The binder covers a mixed surface on a DUF2218 domain-containing protein from Corynebacterium. An exposed loop, carrying a proline, a lysine and an arginine in a row, lies beside a helix with arginines of its own, and between them is a hydrophobic patch rich in phenylalanine.

The target sequence: MTGEAFGNSTARVATERPARYAKQLVSHFGAHTEGHWSADEGRGAFSFIGEGAGAENPKRAFDGRVNVSLVTAEAMLLIHVEGPEALIPRFEQVVGSHLVRFGAKDGLTVSWRRGNGEEGSTQTAQEELLG

The starting binder, a 121-residue nanobody: QWQLVESGGGLVQAGGSLRLSCTASGRISTNGNAGWYRQTAGNEREWVAFIGADGYAVYADSVKGRFTISRDNAKNTVYLQMNSLKPEDTAVYYCARDKNESDLGDNFAYWGQGTPVTVSS

The two are predicted to dock like this:
Amino acid sequence: MTGEAFGNSTARVATERPARYAKQLVSHFGAHTEGHWSADEGRGAFSFIGEGAGAENPKRAFDGRVNVSLVTAEAMLLIHVEGPEALIPRFEQVVGSHLVRFGAKDGLTVSWRRGNGEEGSTQTAQEELLG
Amino acid sequence: QWQLVESGGGLVQAGGSLRLSCTASGRISTNGNAGWYRQTAGNEREWVAFIGADGYAVYADSVKGRFTISRDNAKNTVYLQMNSLKPEDTAVYYCARDKNESDLGDNFAYWGQGTPVTVSS
Repeated sequence: MTGEAFGNSTARVATERPARYAKQLVSHFGAHTEGHWSADEGRGAFSFIGEGAGAENPKRAFDGRVNVSLVTAEAMLLIHVEGPEALIPRFEQVVGSHLVRFGAKDGLTVSWRRGNGEEGSTQTAQEELLG
Repeated sequence: QWQLVESGGGLVQAGGSLRLSCTASGRISTNGNAGWYRQTAGNEREWVAFIGADGYAVYADSVKGRFTISRDNAKNTVYLQMNSLKPEDTAVYYCARDKNESDLGDNFAYWGQGTPVTVSS
């Protein structure tokens, strides 16, 4: 196979507050990428843009772009990530871990289903390890 | 209520190896992002290696293929294996740990005191 493979992953998050969490995700991640949230449409989006191996911030030292789309529905937040297939597991973790932390009191679970048929990751709220 | 303890530095001949360790205690998350930085006199601190919460690792071009970052979450320890060392690798090496897991925009919140590494020709 030549070139980079593209992939995707989707999570359907059961919650009574989908718009609250969608707005919170866009507010948190969208500051770096001109993220957008529309309460009227119940939709949001943001991106993670790689700066390559020469990046000043190692957290951005990857190639390509991962786009995240959010759609709210009755009692559900739909999250879709897409980008280079090798980055999908990483950004499932990035988005899901933040959401479960934001919704820790609601006990949120984020389970991903990948478009390539591989089992996606799952994030759940957990107790912090004691210092 | 927390500590980062770096170890493993020292003097080594060119071509040699060292393994740096960074053990956290207290409130520092066992599975957060971590990185190694280095600083030479008169220069800004530069990142060397990064390991994400998911285990994804990236390296600066100058060390790719020679250095390996890894983690042992049970021991709350992050390692930097440095092989094929060159005089240009001489620096003070700093361990860094994230405050917020998986945050791409923030600086690291916790820093070690630094461990000197000297590579003689």

Numbering is sequential along each chain and follows no antibody scheme. All structures and outcomes here are computed, so they are plausible predictions that no measurement has verified.

At the start, the binder's W47, F50 and V58 lie against the target loop around P58 and A61, while its D54 and Y56 meet target R90 on the helix. From CDR3, D98 forms a salt bridge with target K59, and L104 reaches target F48 and F91. Each candidate is built on and compared with the template, the best design so far.

The first candidate carries A53→G in the binder's CDR2, where the alanine has no steady contact with the target. What the swap does is boost predicted binding, and it enters the template. Glycine makes no steady contact either, but binder Y56 now meets target F62, and binder L104 gains a backbone hydrogen bond to target R60. A more flexible turn may let the neighbouring loops settle.

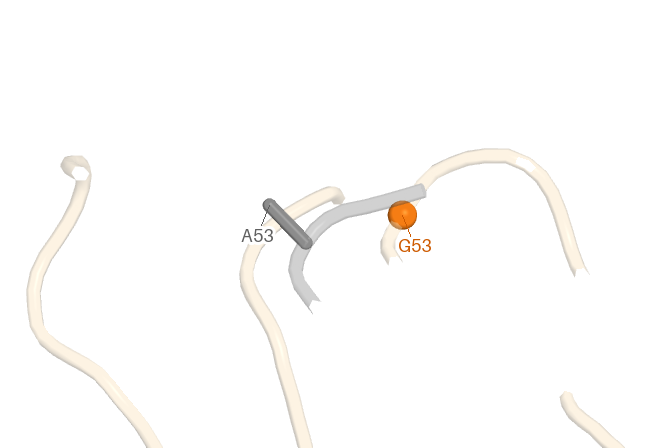
Binder swap A53→G, old side chain gray and new orange, with no target residue (blue in other close-ups) near enough to draw. In every panel, a dashed line is a polar contact in that particular model; the description keeps to bonds found in a majority of the models.

Next come Y56→W, D98→Q and N100→Y. Y56 rests on target F62, A86, L87 and R90, D98 pairs with target K59, and N100 has no regular partner. Together these swaps lower predicted affinity sharply, and the template stands. No reliable bound arrangement emerges. Losing the salt bridge or crowding the tyrosine's site with a larger ring could each be responsible.

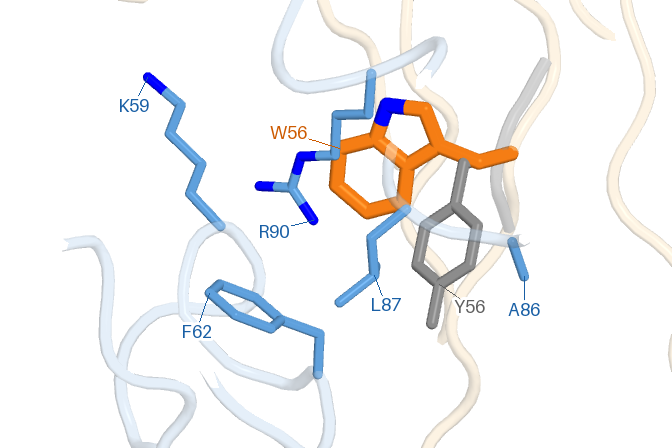
Y56→W laid onto the template's pose, with target K59, F62, A86, L87 and R90.

S102→G and F108→I change CDR3 residues that touch target V94 and K59, respectively. When introduced into this binder, the pair is predicted to impair binding and is dropped. G102 only grazes the target helix, I108 has no steady contact, and binder F50 loses target R90. Removing the ring that lies against the lysine is a plausible cost, though neither swap is tested alone.

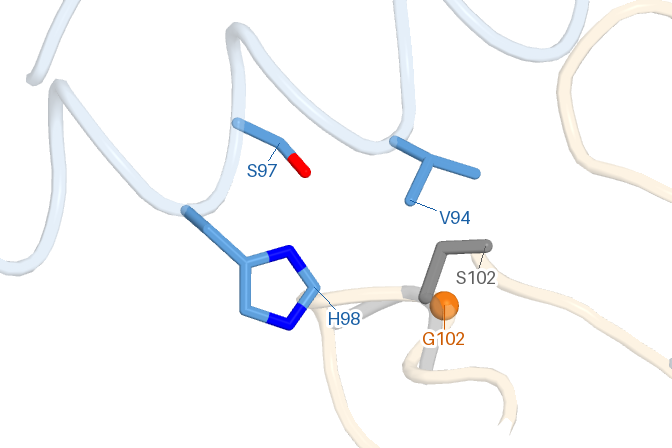
S102→G beside target V94, S97 and H98.

N33→Q lengthens a CDR1 side chain that only brushes target K59. Following this swap, the binder is expected to hold the target more tightly, and Q33 is kept. It packs against target K59 and hydrogen bonds to target R90. The extra methylene apparently gives the amide enough reach to link the target's loop and helix.

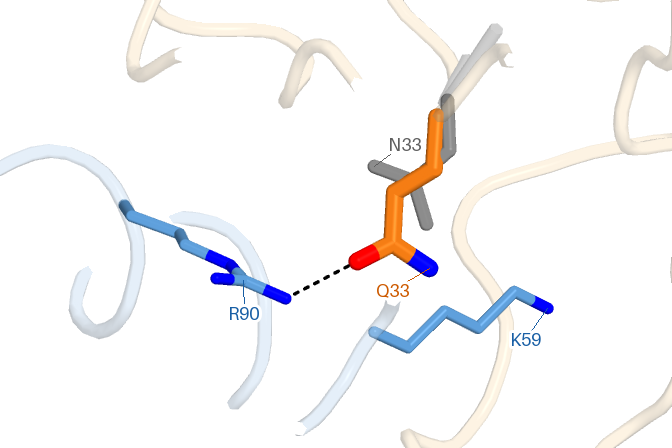
N33→Q with target K59 and R90.

E101→P replaces a CDR3 glutamate in light contact with target S97, H98 and R101. The prediction is essentially no change from the template, which stays. Proline sits more closely on those residues, and binder N100 gains a backbone hydrogen bond to target R101. These added contacts do not explain the level result.

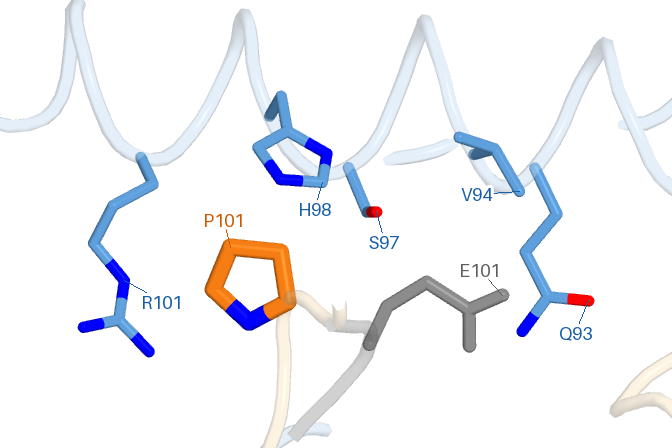
E101→P with target Q93, V94, S97, H98 and R101.

N100→Y, S102→G and G105→Y alter loosely engaged CDR3 positions: N100 is near target R101, S102 near target H98, and G105 near target H32, N57 and R60. The swaps leave the nanobody a stronger predicted binder, and all are carried forward. Y100 lies on target R101 and Y105 on target H32 and R60, while G102 remains peripheral. Binder D106 gains a backbone hydrogen bond to target N57 and a salt bridge with target K59. Aromatic rings stack well against arginine and histidine, which may explain the gain, but the credit belongs to the group.

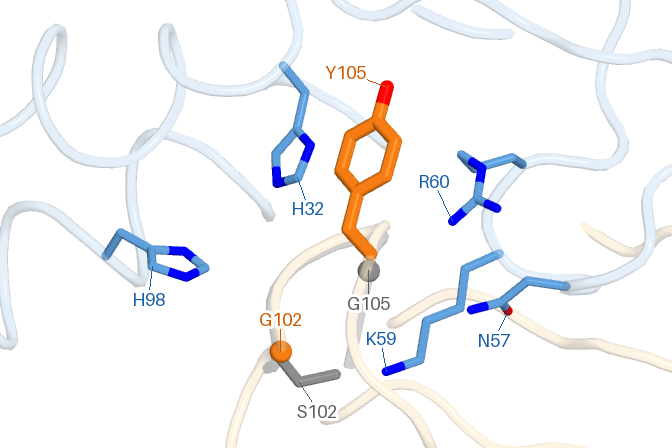
G105→Y and S102→G with target H32, N57, K59, R60 and H98.

F50→W and Y100→D replace one ring lying on target P58, K59 and R90 and another lying on target R101. What they do, basically, is reduce modelled binding, so neither is kept. W50 retains the same partners, but D100 hardly reaches the arginine, and binder Y56 loses target F62 and R90. The bulkier indole may displace Y56, and an opposite charge seems a poor substitute for packing on target R101.

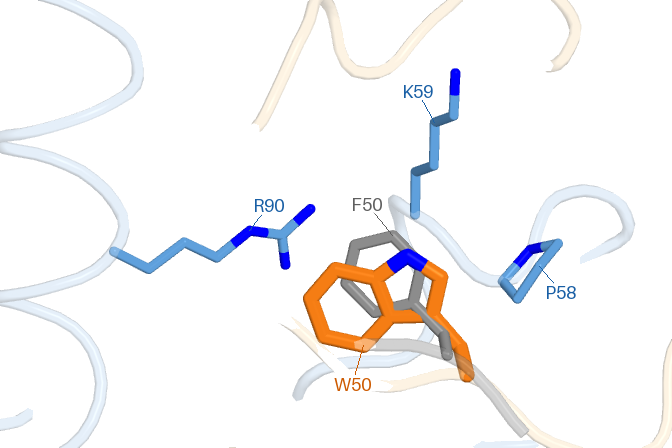
F50→W against target P58, K59 and R90.

Y56→N, Y100→Q and E101→N come together. Y56 covers target F62, A86, L87 and R90, Y100 meets target R101, and E101 now rests on target Q93, V94 and S97. Their effect on this binder is a large fall in computed affinity, and the template is unchanged. The new amides touch the target faintly at most, and binder D106 loses its salt bridge to target K59. Smaller polar groups probably cannot replace the broad surfaces of the rings.

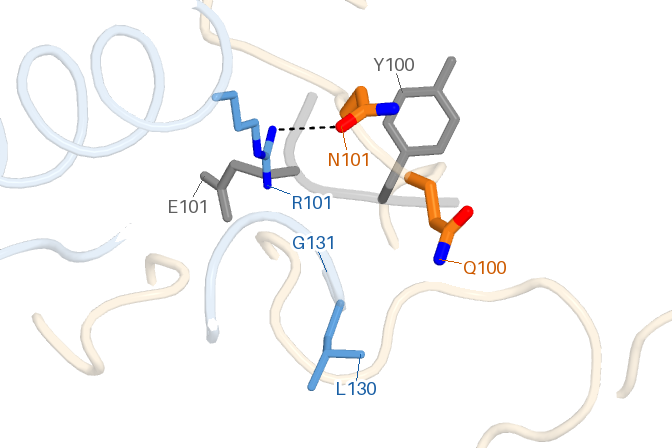
E101→N and Y100→Q, with the template laid onto the new pose, near target R101, L130 and G131.

The next swaps are T30→K, Q33→Y and F50→T. T30 grazes target Q126, Q33 links target K59 and R90, and F50 contacts both of those and target P58. Once introduced, they severely impair predicted binding and are discarded. K30 skims the target's tail, Y33 packs without the glutamine's hydrogen bond, and T50 scarcely reaches target P58. Binder N31 gains a hydrogen bond to target E128, but binder W47 loses target A55 and A61, and the D106 salt bridge goes. The grip on the target loop appears to loosen broadly.

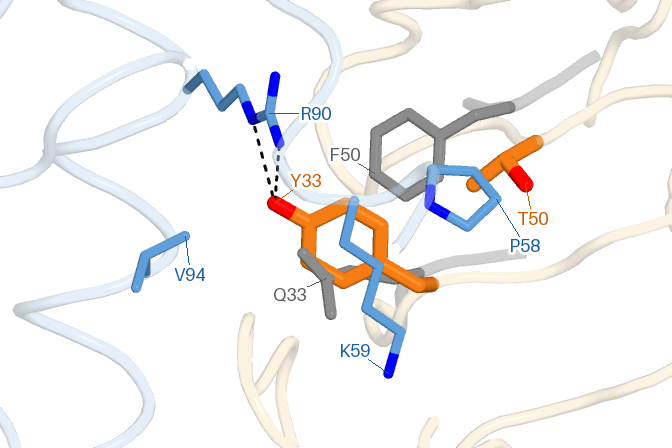
Q33→Y and F50→T with target P58, K59, R90 and V94.

D54→S and V58→T both fall in CDR2. D54 touches target P89 and R90 and hydrogen bonds to the arginine's backbone, while V58 rests on target A61. Following these swaps, the binder is predicted to bind more tightly and becomes the template. S54 keeps the packing without that bond, and T58 adds a hydrogen bond to the backbone of target A61. Threonine offers valine's shape plus a hydroxyl, a plausible advantage that this pair does not isolate.

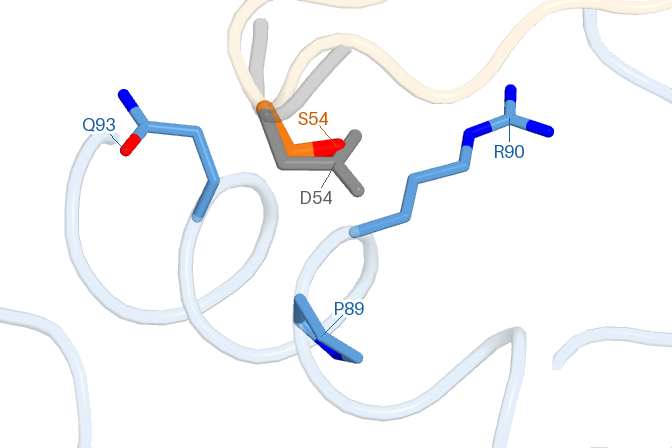
D54→S beside target P89, R90 and Q93.

G102→V, L104→E and Y105→Q change the middle of CDR3. G102 brushes target H98, and Y105 lies on target H32 and R60. L104 nestles among target F48, K59, R60, F62, F91 and V94, with backbone hydrogen bonds to target N57 and R60. The prediction is a large regression from the template, which stays. V102 and Q105 make backbone hydrogen bonds, and E104 forms a salt bridge with target R90 but loses target F62 and F91. Placing a charge in this hydrophobic patch probably costs more than the new bonds return.

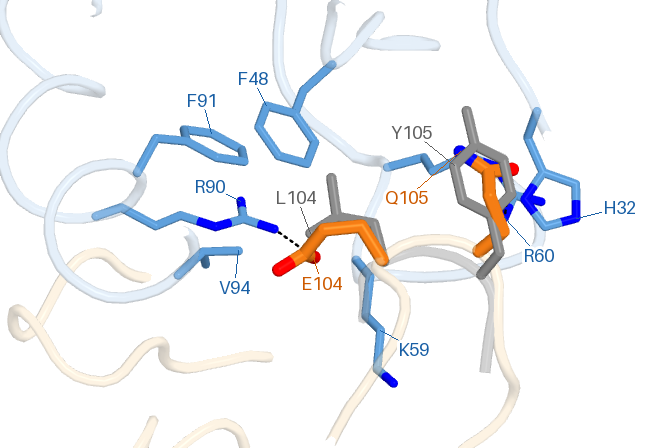
L104→E and Y105→Q with target H32, F48, K59, R60, R90, F91 and V94.

D106→E extends a CDR3 residue that makes backbone hydrogen bonds to target N57 and K59. It leaves the nanobody about as good a binder in the model and is not adopted. E106 retains the bond to target K59 only. The unchanged charge and the reliance on backbone contacts may make side-chain length unimportant here.

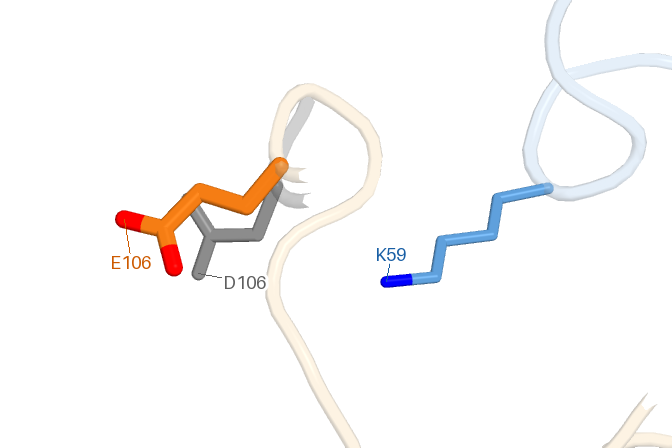
D106→E next to target K59.

I28→R and Y105→S replace a CDR1 residue that skims target L129 and the ring on target H32 and R60. What this pair does is reduce predicted binding, so it is set aside. R28 stays marginal, near target L130. S105 makes a backbone hydrogen bond to target N57 as binder D106 loses its own, and binder E101 gains one to target S97. The lost aromatic packing is the likelier cause.

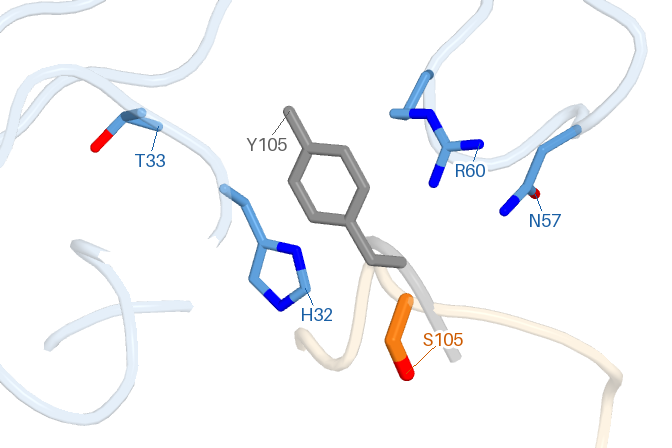
Y105→S with target H32, T33, N57 and R60.

G52→A accompanies another try of E101→P. G52 in CDR2 has no steady partner, and E101 lies along target Q93, V94 and S97. Here the swaps raise computed affinity, and both join the template. A52 packs against target R90, while P101 touches the helix lightly. Binder N31 gains a backbone hydrogen bond to target Q93 and binder Y56 meets target A86, though L104 loses target K59. Since proline alone is neutral on an earlier template, the new methyl group may matter more, or the two may cooperate.

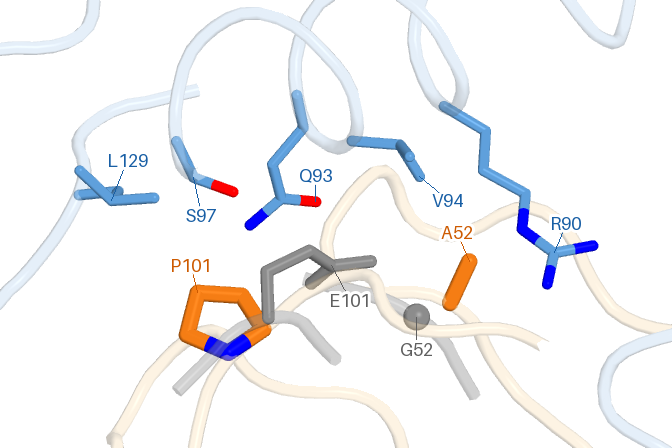
E101→P and G52→A with target R90, Q93, V94, S97 and L129.

G53→A, L104→I and Y105→D follow. G53 grazes target Q93, L104 fills the phenylalanine patch, and Y105 covers target H32 and R60. In this binder the combination is expected to impair binding, and the template holds. Binder A53 meets target Q93 and D105 forms a salt bridge with target R60, but I104 misses target F62 and V94. Binder N31 and Q33 also lose their contacts. Isoleucine's earlier branching may fit the patch less well, and the ion pair may not repay the missing ring.

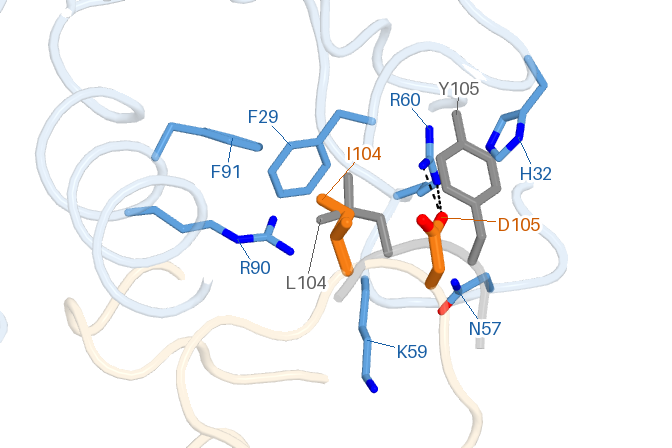
L104→I and Y105→D with target F29, H32, N57, K59, R60, R90 and F91.

Y56→M and Y105→Q exchange the tyrosine on target F62, A86 and L87 and the one on target H32 and R60. Following these swaps, the binder is predicted to bind far less tightly, and neither is retained. The model finds no dependable placement, so there are no new contacts to read. Flexible chains presumably support the interface less well than flat rings.

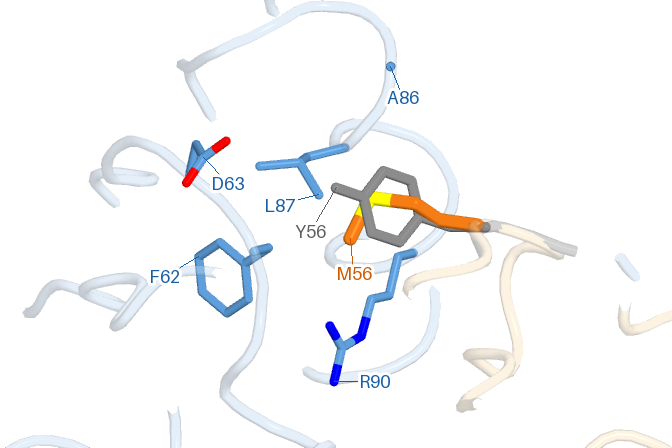
Y56→M laid onto the template's pose, with target F62, D63, A86, L87 and R90.

G102→M adds a long side chain where glycine only brushes target V94 and H98. It leaves predicted binding about equal, and the template keeps glycine. M102 lies on target Q93 and V94 with a backbone hydrogen bond to target S97. Binder W47 and Y100 also gain contacts, while Q33 loses target K59. The contacts alone do not account for the lack of benefit.

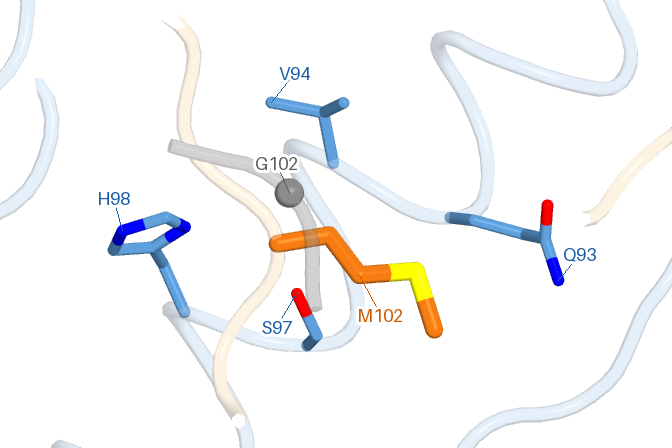
G102→M with target Q93, V94, S97 and H98.

The best design overall carries N33→Q, G52→A, A53→G, D54→S, V58→T, N100→Y, E101→P, S102→G and G105→Y. It is predicted to bind far better than the starting nanobody, and its interface is modelled with confidence.

Its sequence: QWQLVESGGGLVQAGGSLRLSCTASGRISTNGQAGWYRQTAGNEREWVAFIAGSGYATYADSVKGRFTISRDNAKNTVYLQMNSLKPEDTAVYYCARDKYPGDLYDNFAYWGQGTPVTVSS

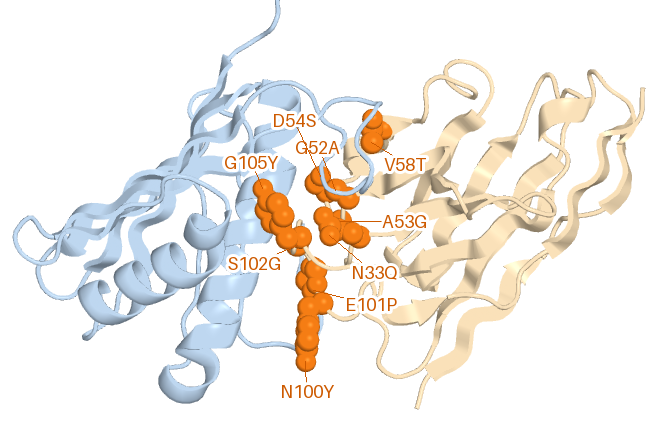
The final complex, target pale blue and binder pale orange, with side chains that differ from the start as orange spheres.

The predictions favor a leucine at binder position 104, seated among target F48, F62, F91 and V94, with aromatic rings around it. The binder's Y56 covers target F62, A86 and L87, its Y105 covers target H32 and R60, and its Y100 meets target R101. The target loop is held by binder Y37, W47, F50 and F108, with the acids D98 and D106 pairing with target K59. Glutamine at binder 33 and glycine at 53 each help alone. Small residues at 52 and 54 beside target R90, and threonine at 58, are favored as parts of pairs. Binder positions 101, 102 and 106 tolerate some variation.

The predictions disfavor replacing Y56 or Y105, putting a charge or a beta-branched residue at 104, and making 50 larger or much smaller, although all of that evidence comes from combined swaps. Despite the target's many basic side chains, every candidate that trades a packed ring or leucine for an acid fares worse. The modelled preference is to keep the existing salt bridges to target K59 and meet the arginines with rings and neutral hydrogen-bonding groups.